# A nanobody against a Butyrivibrio DUF5104 protein

The surface this nanobody covers combines a helical face near the target's N-terminus, aromatic side chains on strands, and an acidic loop. The target is a DUF5104 domain-containing protein from Butyrivibrio sp. INlla14. Every structure and binding outcome described here is computed rather than measured.

Target: MDYDLYADVVIDQLIEIINARDAQKLSDCFTKEKSEENITKCNAGEILDFIEGEVLDYERVTDRIRKSNGGLFSNQYAIFFVRVYDIKTTQNEYRICYNYCYCNGDPDKEGMVSLGVSTLEDYDKGAVLYYGIPGLYISTCDNANDIEEIKTNYGEKFDNGELVPLEN

Starting nanobody: QVQLVESGGGLVQPRGSLRLSCAASGFTPLIIATSWYRQAPGKEREMVSTITYNSKYINYSDSVKGRFTISRDNAKNTVYLHMNSLKPEDTAVYYCNALANSRGPWGQGTQVTVSS

Predicted complex (target, then binder):
């Protein structure tokens, strides 16, 4: 499968959801495992409130695909689309980082794994975004140490899950 | 779960045309791509055409390239397969699937029969 052909499909749909301000639809993008295991204290409504204005345009900042195999004698595998975008709204500019699982051998594990957002201003001041943090989170310069600690506390657990990339 | 319903099949003369519809309803978190497949009697199910949600990638199997056109209307959550210059070899049950890995469950499909 040629994964570059799917590069912007997820962000196009996220923008539609953001501009529609549909918190339920945003929450529904996530795998069933992540809706109950959100380790950040952020929900879909808070993400939508944080992103002010109407999204006008985006630019892809990074383009990464991570494959994970089930082992030498297994045909199970997982494919993750890990993307960073800058989005421009009528009110501000934001950086978004998401991790989307396209194929996992288990349909219940397919979908959005993580979505982090920061303003570009806070990102430039040291806010952190990691694609390995499960669930929804807002990163600011005020909570950057909390975000870093979340990665530390859940990085091994996330790595021990075998199918989610972790990278510093 | 997403529900995909195929429609628009029927009996048609050679060199005729049909338009198939694949309508999505129910809960649909994210749609990456929609594919049409077909299965003729005694044959394996084969990919016919694929279109991404943003319509920026479209693919056709060699057997239908130039004769079939895939399109989508996201306001209606519907993907269309416009079939022109139909041949008896196009006789099959046609299925759509929203997951690019061709996993089930498959719907009932829609029968296309091109009389010889």
């Amino acid at each position: 499968m040629d994964y570059d052909l799917y590069a912007d499909v997820v962000i196009d749909q996220l923008i539609e959801i953001i501009n529609a301000r549909d918190a339920q639809k945003l929450s529904d993008c996530f795998t069933k495992e992540k809706s109950e295991e959100n380790i950040t204290k952020c929900n879909a409504g808070e993400i939508l409130d944080f992103i002010e204005g109407e999204v006008l345009d985006y630019e892809r900042v990074t383009d990464r695909i991570r494959k994970s195999n089930g082992g030498l004698f297994s045909n199970q595998y997982a494919i993750f689309f890990v993307r960073v975008y800058d989005i421009k709204t009528t009110q501000n500019e934001y950086r978004i980082c998401y991790n989307y699982c396209y194929c996992n051998g288990d349909p219940d594990k397919e979908g959005m794994v993580s979505l982090g957002v920061s303003t570009l201003e806070d990102y430039d001041k040291g806010a952190v975004l990691y694609y390995g943090i499960p669930g929804l989170y807002i990163s600011t310069c005020d909570n950057a140490n909390d975000i870093e600690e979340i990665k530390t506390n859940y990085g091994e657990k996330f790595d021990n899950g075998e199918l989610v990339p972790l990278e510093n | 779960q997403v529900q995909l319903v195929e429609s628009g099949g029927g009996l048609v003369q050679p060199r005729g045309s049909l338009r198939l519809s694949c309508a999505a309803s129910g809960f649909t978190p994210l749609i990456i791509a929609t594919s049409w497949y077909r299965q003729a009697p005694g044959k394996e199910r084969e990919m016919v055409s694929t279109i991404t949600y943003n319509s920026k990638y479209i693919n056709y199997s060699d057997s239908v390239k130039g004769r079939f056109t895939i399109s989508r209307d996201n306001a209606k959550n519907t993907v269309y397969l416009h079939m022109n210059s139909l041949k008896p070899e196009d006789t099959a049950v046609y299925y759509c699937n929203a997951l690019a890995n061709s996993r089930g469950p498959w719907g009932q499909g829609t029968q296309v029969t091109v009389s010889s």

Numbering is sequential along each chain, without an antibody scheme. Substitutions are always in the nanobody, and each variant is compared with the working design, the best so far.

## The rim of the site and the acidic loop

The first variant has leucine in place of Phe27, valine in place of Ile31, valine in place of Tyr53 and lysine in place of Arg103. Predicted affinity falls sharply, and no reliable complex emerges. In the starting design, Phe27 rests on target Asp28, Ile31 forms a backbone hydrogen bond to target Gln13, Tyr53 hydrogen-bonds to target Glu16, and Arg103 pairs with target Glu110. Valine cannot supply Tyr53's hydroxyl, but no single change can be blamed.

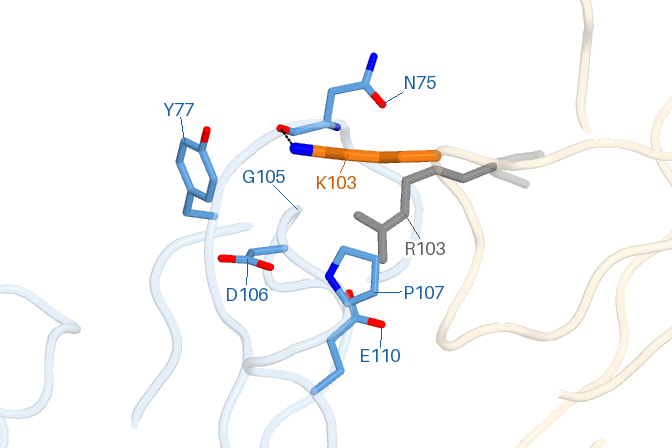
Lysine (orange, new) in place of Arg103 (gray, old), with target residues including Pro107 and Glu110 in blue. These views use one predicted model apiece and draw its polar contacts as dashes; a bond that most other predictions lack is treated as absent in the text.

Glutamine in place of Arg103 is predicted to be tolerated, with essentially no change. The salt bridge to target Glu110 gives way to packing against target Gly105. That charge pair seems dispensable, perhaps because water competes for it. The starting design stays.

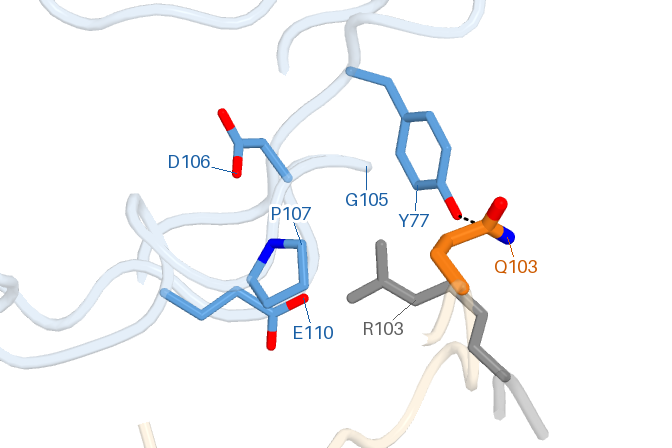
Glutamine in place of Arg103, with target Gly105, Pro107 and Glu110.

## The N-terminal helical face

The next variant combines lysine in place of Tyr53, tryptophan in place of Asn54, lysine in place of Tyr57 and leucine in place of Ala100. It is predicted to bind far more weakly, with no dependable placement. The original residues meet target Gln13 and Glu16, Asp12, Leu5 and Tyr102, respectively. Lysines might seem suited to an acidic helix, but these replace aromatic packing surfaces, while tryptophan crowds a small polar position.

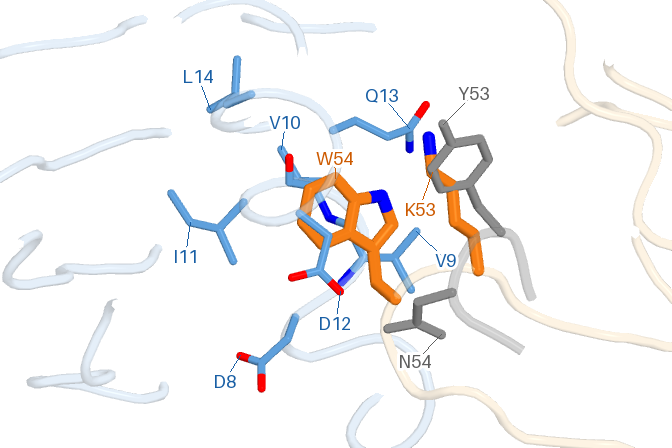
Tryptophan in place of Asn54 and lysine in place of Tyr53, laid onto the earlier pose beside target Val9, Asp12 and Gln13.

With leucine in place of Ile31, methionine in place of Thr52, and tyrosine in place of both Asn54 and Asn101, predicted affinity is much lower. The binding geometry becomes uncertain. Thr52 had nestled against target Tyr6 and Val9, Asn54 had hydrogen-bonded to target Asp12, and Asn101 had only grazed the target. Added bulk at several sites may prevent a close fit.

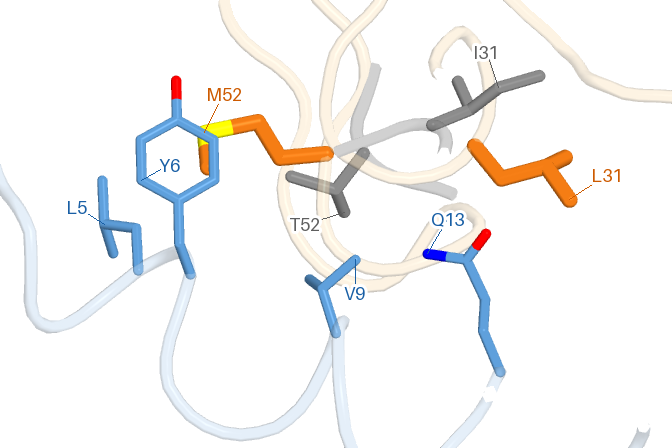
Methionine in place of Thr52 and leucine in place of Ile31, overlaid on the earlier pose with target Tyr6, Val9 and Gln13.

## Between the helix and the strand tyrosines

Arginine in place of Ile31, methionine in place of Ile32, tyrosine in place of Lys56 and tryptophan in place of Ala100 are together predicted to be severely damaging. No trustworthy pose remains. Ile32 had bridged target Tyr6, Val9, Tyr100 and Tyr102, with the nanobody's Ala100 also against that Tyr102. Tryptophan may not fit where a methyl group sat, though the substitutions cannot be separated.

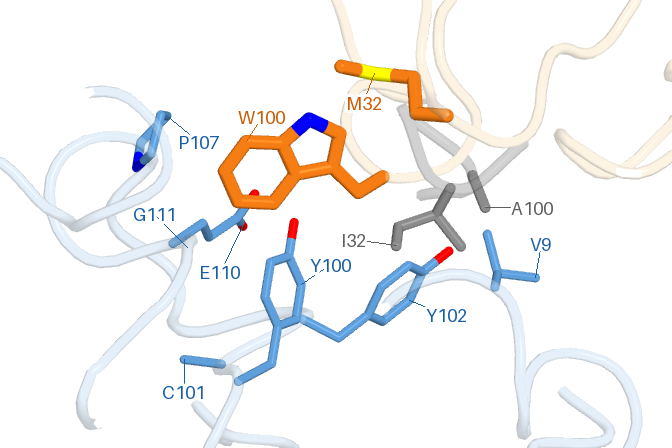
Tryptophan in place of Ala100 and methionine in place of Ile32, set on the earlier pose near target Val9, Tyr100 and Tyr102.

A variant with leucine in place of Ile32 and glycine in place of Asn101 outperforms the starting design in silico. Leu32 keeps target Tyr6 and Val9 but leaves the strand tyrosines, and Gly101 makes only glancing contact. Elsewhere, Asn54 gains packing against target Asp12, and Leu99 against target Met1. Altered branching or a more flexible CDR3 may help the loops settle. Both substitutions enter the working design.

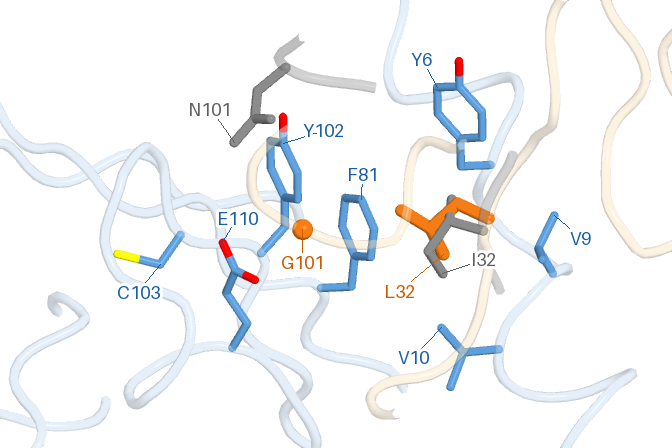
Leucine in place of Ile32 and glycine in place of Asn101, with target Tyr6, Val9, Tyr102 and Glu110.

Serine in place of Leu32 makes predicted affinity fall steeply. Leucine had covered target Tyr6 and Val9, whereas the serine variant has no convincing bound arrangement. A small polar side chain probably leaves this hydrophobic patch unfilled.

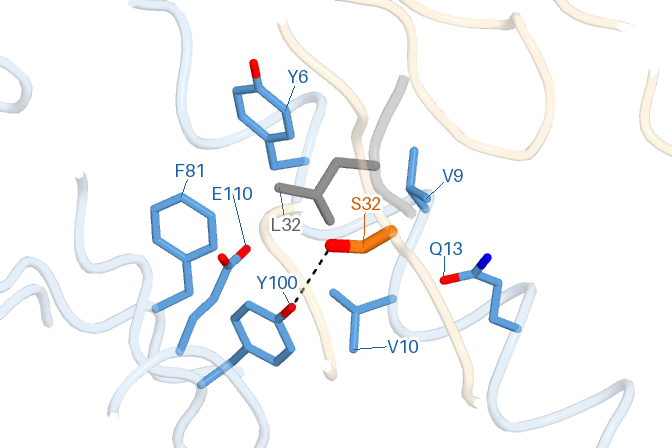
Serine in place of Leu32, among target Tyr6, Val9, Val10 and Phe81.

## CDR1 and the edges of the site

Next come aspartate in place of Thr28, isoleucine in place of Leu30, serine in place of Tyr57 and isoleucine in place of Leu99. Predicted affinity is lower. Position 28 loses its packing against target Asp28, plausibly through charge repulsion. Ile30 keeps leucine's packing partners but loses a backbone hydrogen bond to target Tyr100. Ser57 still reaches target Leu5, while Ile99 retains target Tyr102 and gives up Met1 and Tyr6. Several small losses may add up.

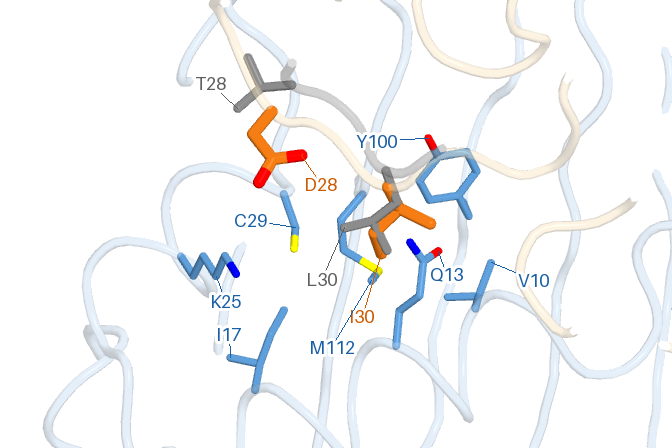
Isoleucine in place of Leu30 and aspartate in place of Thr28, with target Gln13, Lys25, Cys29 and Tyr100.

With asparagine in place of Pro29, arginine in place of Lys56, lysine in place of Leu99 and glycine in place of Ser102, the nanobody is predicted to bind more tightly. Arg56 forms a salt bridge with target Asp12, which lysine only brushed, and Leu32 gains packing against target Tyr100. Asn29 stays peripheral. Lys99 and Gly102 have no persistent contacts, giving up leucine's packing and serine's hydrogen bonds to target Glu110. Added positive charge may suit this acidic surface, but no substitution is isolated. All four are carried forward.

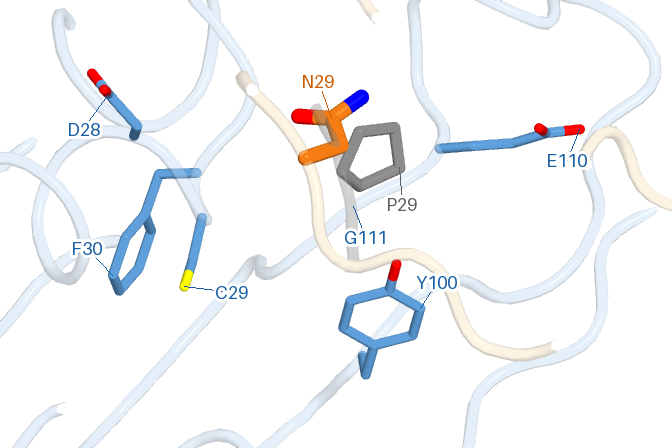
Asparagine in place of Pro29, near target Asp28, Cys29, Phe30 and Glu110.

## CDR2 along the helix

Another variant carries methionine in place of both Phe27 and Leu32, glutamine in place of Tyr53 and tyrosine in place of Asn54. It underperforms badly in silico and finds no settled pose. Phe27 was marginal, but Leu32 sat among target Tyr6, Val9, Val10, Tyr100 and Tyr102, while Tyr53 and Asn54 hydrogen-bonded to target Glu16 and Asp12. Both the hydrophobic center and its polar border are altered at once.

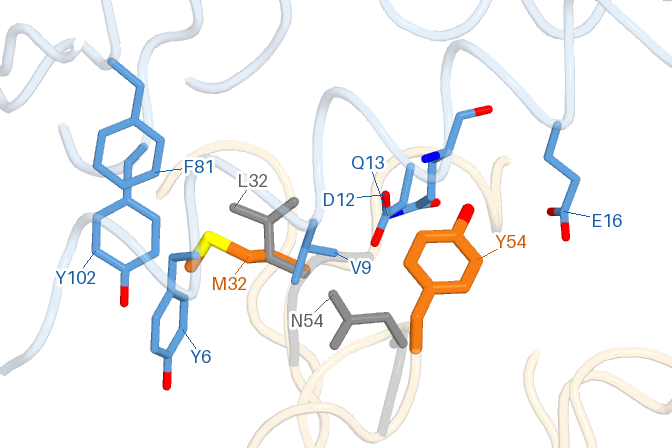
Methionine in place of Leu32 and tyrosine in place of Asn54, laid onto the earlier pose with target Tyr6, Val9, Asp12 and Glu16.

Tyrosine in place of Asn54, on its own, is predicted to be strongly damaging. The ring lies against target Asp12 and Gln13 and hydrogen-bonds to the Asp12 backbone and to Glu16. However, the nanobody's Tyr53 loses its hold on that glutamate, and Arg103 loses its salt bridge. The newcomer appears to displace its neighbor, so a residue can gain contacts while the interface suffers. This may also contribute to the earlier losses with aromatics at position 54.

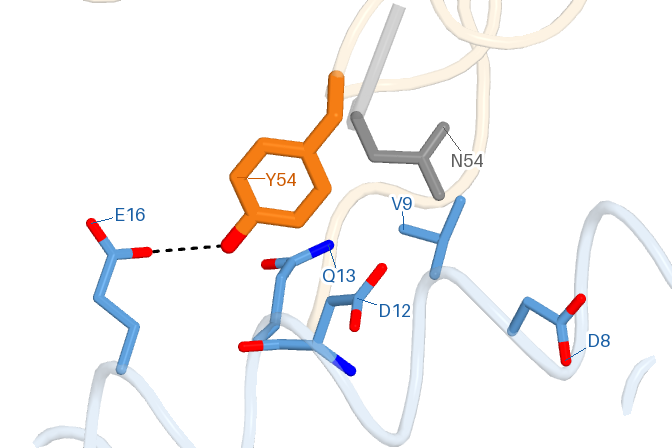
Tyrosine in place of Asn54, beside target Asp12, Gln13 and Glu16.

## CDR1 at the center of the site

With tyrosine in place of Ala33, predicted affinity rises. Tyr33 keeps alanine's packing against target Tyr6 and adds a hydrogen bond to target Tyr102, apparently using spare room to link helix and strand. Thr28 gains contact with target Asp28, Leu30 trades target Val10 for Met112, and Gly101 forms a backbone hydrogen bond to target Tyr100. Tyr53 leaves target Val9, and Arg103's salt bridge disappears. Tyr33 joins the working design.

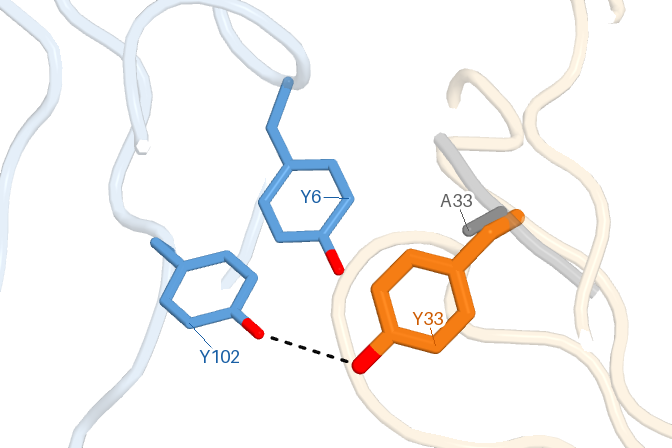
Tyrosine in place of Ala33, with target Tyr6 and Tyr102.

Valine in place of Ile31 leaves predicted affinity about level. The hydrogen bond to target Gln13 survives, as expected for one made by the backbone. Gly101 loses its bond to target Tyr100, while Phe27 gains one to target Lys25 and CDR3 engages target Pro107. These shifts seem to cancel, and the working design keeps isoleucine.

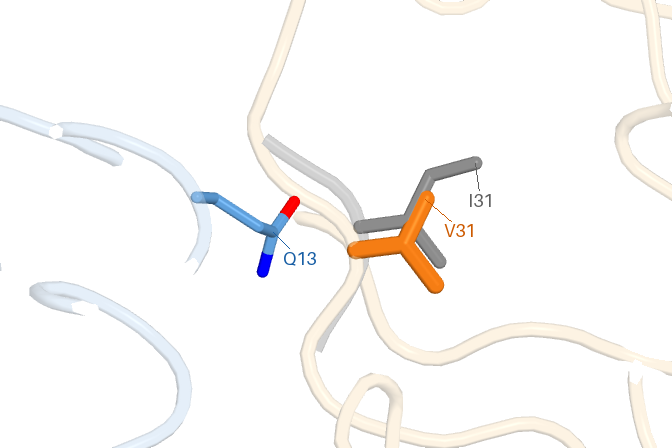
Valine in place of Ile31, next to target Gln13.

The variant with alanine in place of Leu32 is predicted to bind much more weakly. Leucine had fitted against target Val9, Tyr100 and Tyr102, and without it the complex cannot be modelled reliably. Since alanine is nonpolar yet fares as poorly as serine, this position probably needs volume as well as hydrophobicity.

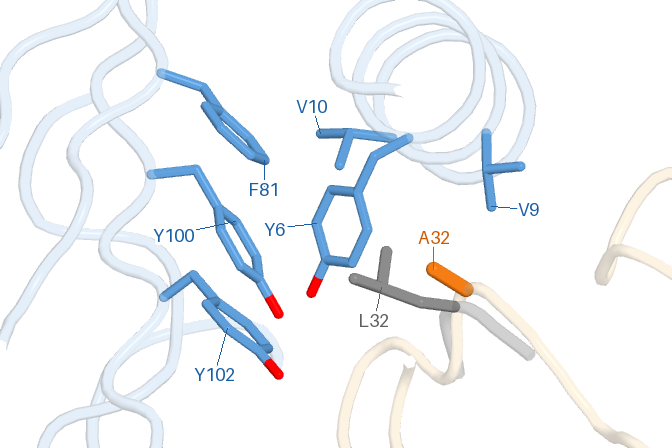
Alanine in place of Leu32, among target Val9, Phe81, Tyr100 and Tyr102.

## The strand tyrosines and their surroundings

Glutamine in place of Leu32, asparagine in place of both Tyr33 and Thr52, and arginine in place of Gly102 give a far lower predicted affinity. No credible pose results. Gly102 had only skimmed the acidic loop, but the other residues covered target Tyr6, Val9 and the strand tyrosines. Amides are probably poor replacements there, being costly to strip of water.

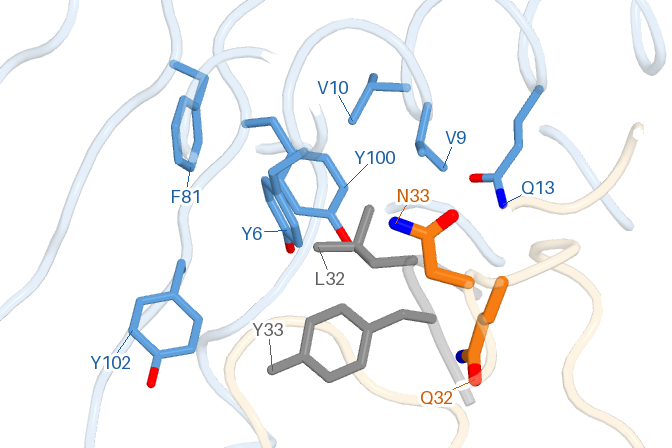
Glutamine in place of Leu32 and asparagine in place of Tyr33, overlaid on the earlier pose with target Tyr6, Val9, Tyr100 and Tyr102.

A further variant has glutamate in place of Thr28, histidine in place of Tyr53, tyrosine in place of Gly101 and asparagine in place of Gly102. It underperforms by a wide margin in silico, with its placement unresolved. Thr28 had touched target Asp28, Tyr53 had bonded to target Glu16, and Gly101 to target Tyr100. Like charges, a shorter ring or a more crowded CDR3 could each contribute.

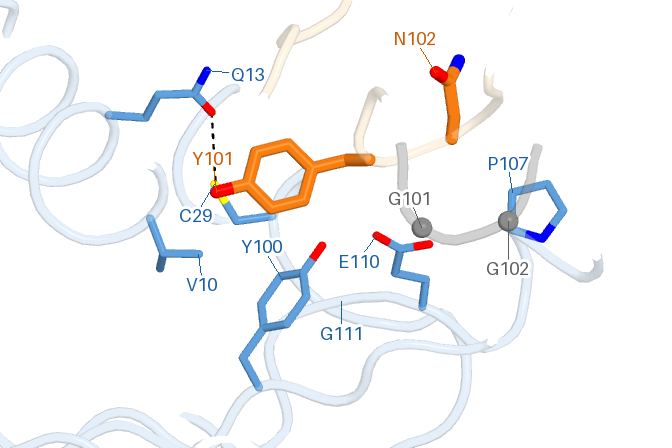
Tyrosine in place of Gly101 and asparagine in place of Gly102, set on the earlier pose near target Tyr100, Pro107 and Glu110.

With tyrosine in place of Ile31, valine in place of Leu32, aspartate in place of Thr52 and glutamate in place of Gly101, predicted affinity falls heavily. The nanobody has no well-defined position on the target. Valine shortens the side chain that met target Val9, Tyr100 and Tyr102, and aspartate puts charge where threonine lay on target Tyr6 and Val9. New carboxylates may also be repelled by this acidic surface.

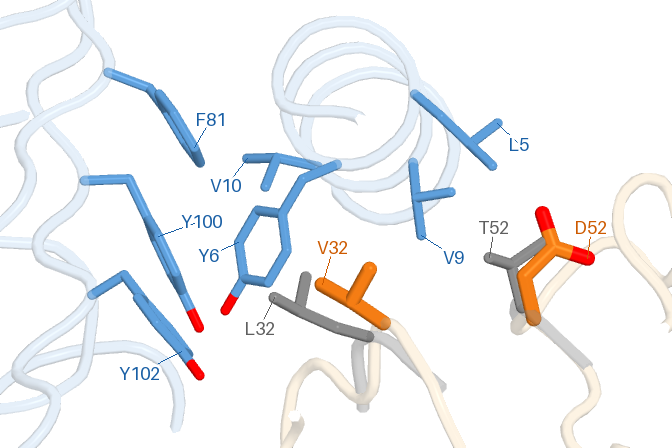
Valine in place of Leu32 and aspartate in place of Thr52, laid onto the earlier pose with target Tyr6, Val9 and Tyr100.

## The whole interface

The best design is the working design that acquired Tyr33. It also carries Asn29, Leu32, Arg56, Lys99, Gly101 and Gly102, and is predicted to bind far more tightly than the starting nanobody, with a confidently modelled interface.

Final nanobody: QVQLVESGGGLVQPRGSLRLSCAASGFTNLILYTSWYRQAPGKEREMVSTITYNSRYINYSDSVKGRFTISRDNAKNTVYLHMNSLKPEDTAVYYCNAKAGGRGPWGQGTQVTVSS

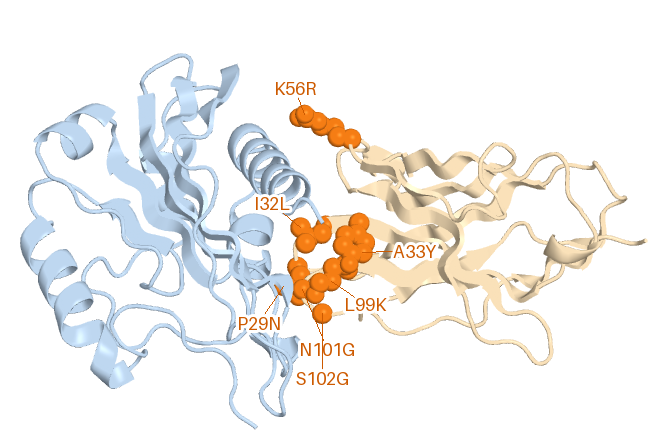
The whole final complex, with the target pale blue, the nanobody pale orange and side chains that differ from the start as orange spheres.

In this model, Lys99 lies against target Tyr102, hydrogen-bonds to its backbone and forms a salt bridge with target Glu110. Arg56's earlier salt bridge is not among the contacts, so the role of either residue depends on its context.

The predictions favor a nanobody that fills the space between the target's helix and strand tyrosines. Position 32 needs a substantial hydrophobic side chain such as leucine, and position 33 benefits from a tyrosine that reaches target Tyr6 and Tyr102. Leu30 extends the packing to target Gln13, Cys29 and Met112, while position 31 bonds through its backbone and accepts isoleucine or valine.

Along the helix, the favored arrangement is compact Thr52 against target Tyr6 and Val9, Tyr53 bonded to target Glu16, small polar Asn54 bonded to target Asp12, and Tyr57 on target Leu5. Lys99 and glycines at 101 and 102 are favored in CDR3, though only as parts of combinations, and Arg103 appears replaceable.

The predictions argue most clearly against alanine or serine at position 32 and tyrosine at 54. More tentatively, they disfavor new acidic residues and bulky side chains at positions 100 and 101 of the nanobody.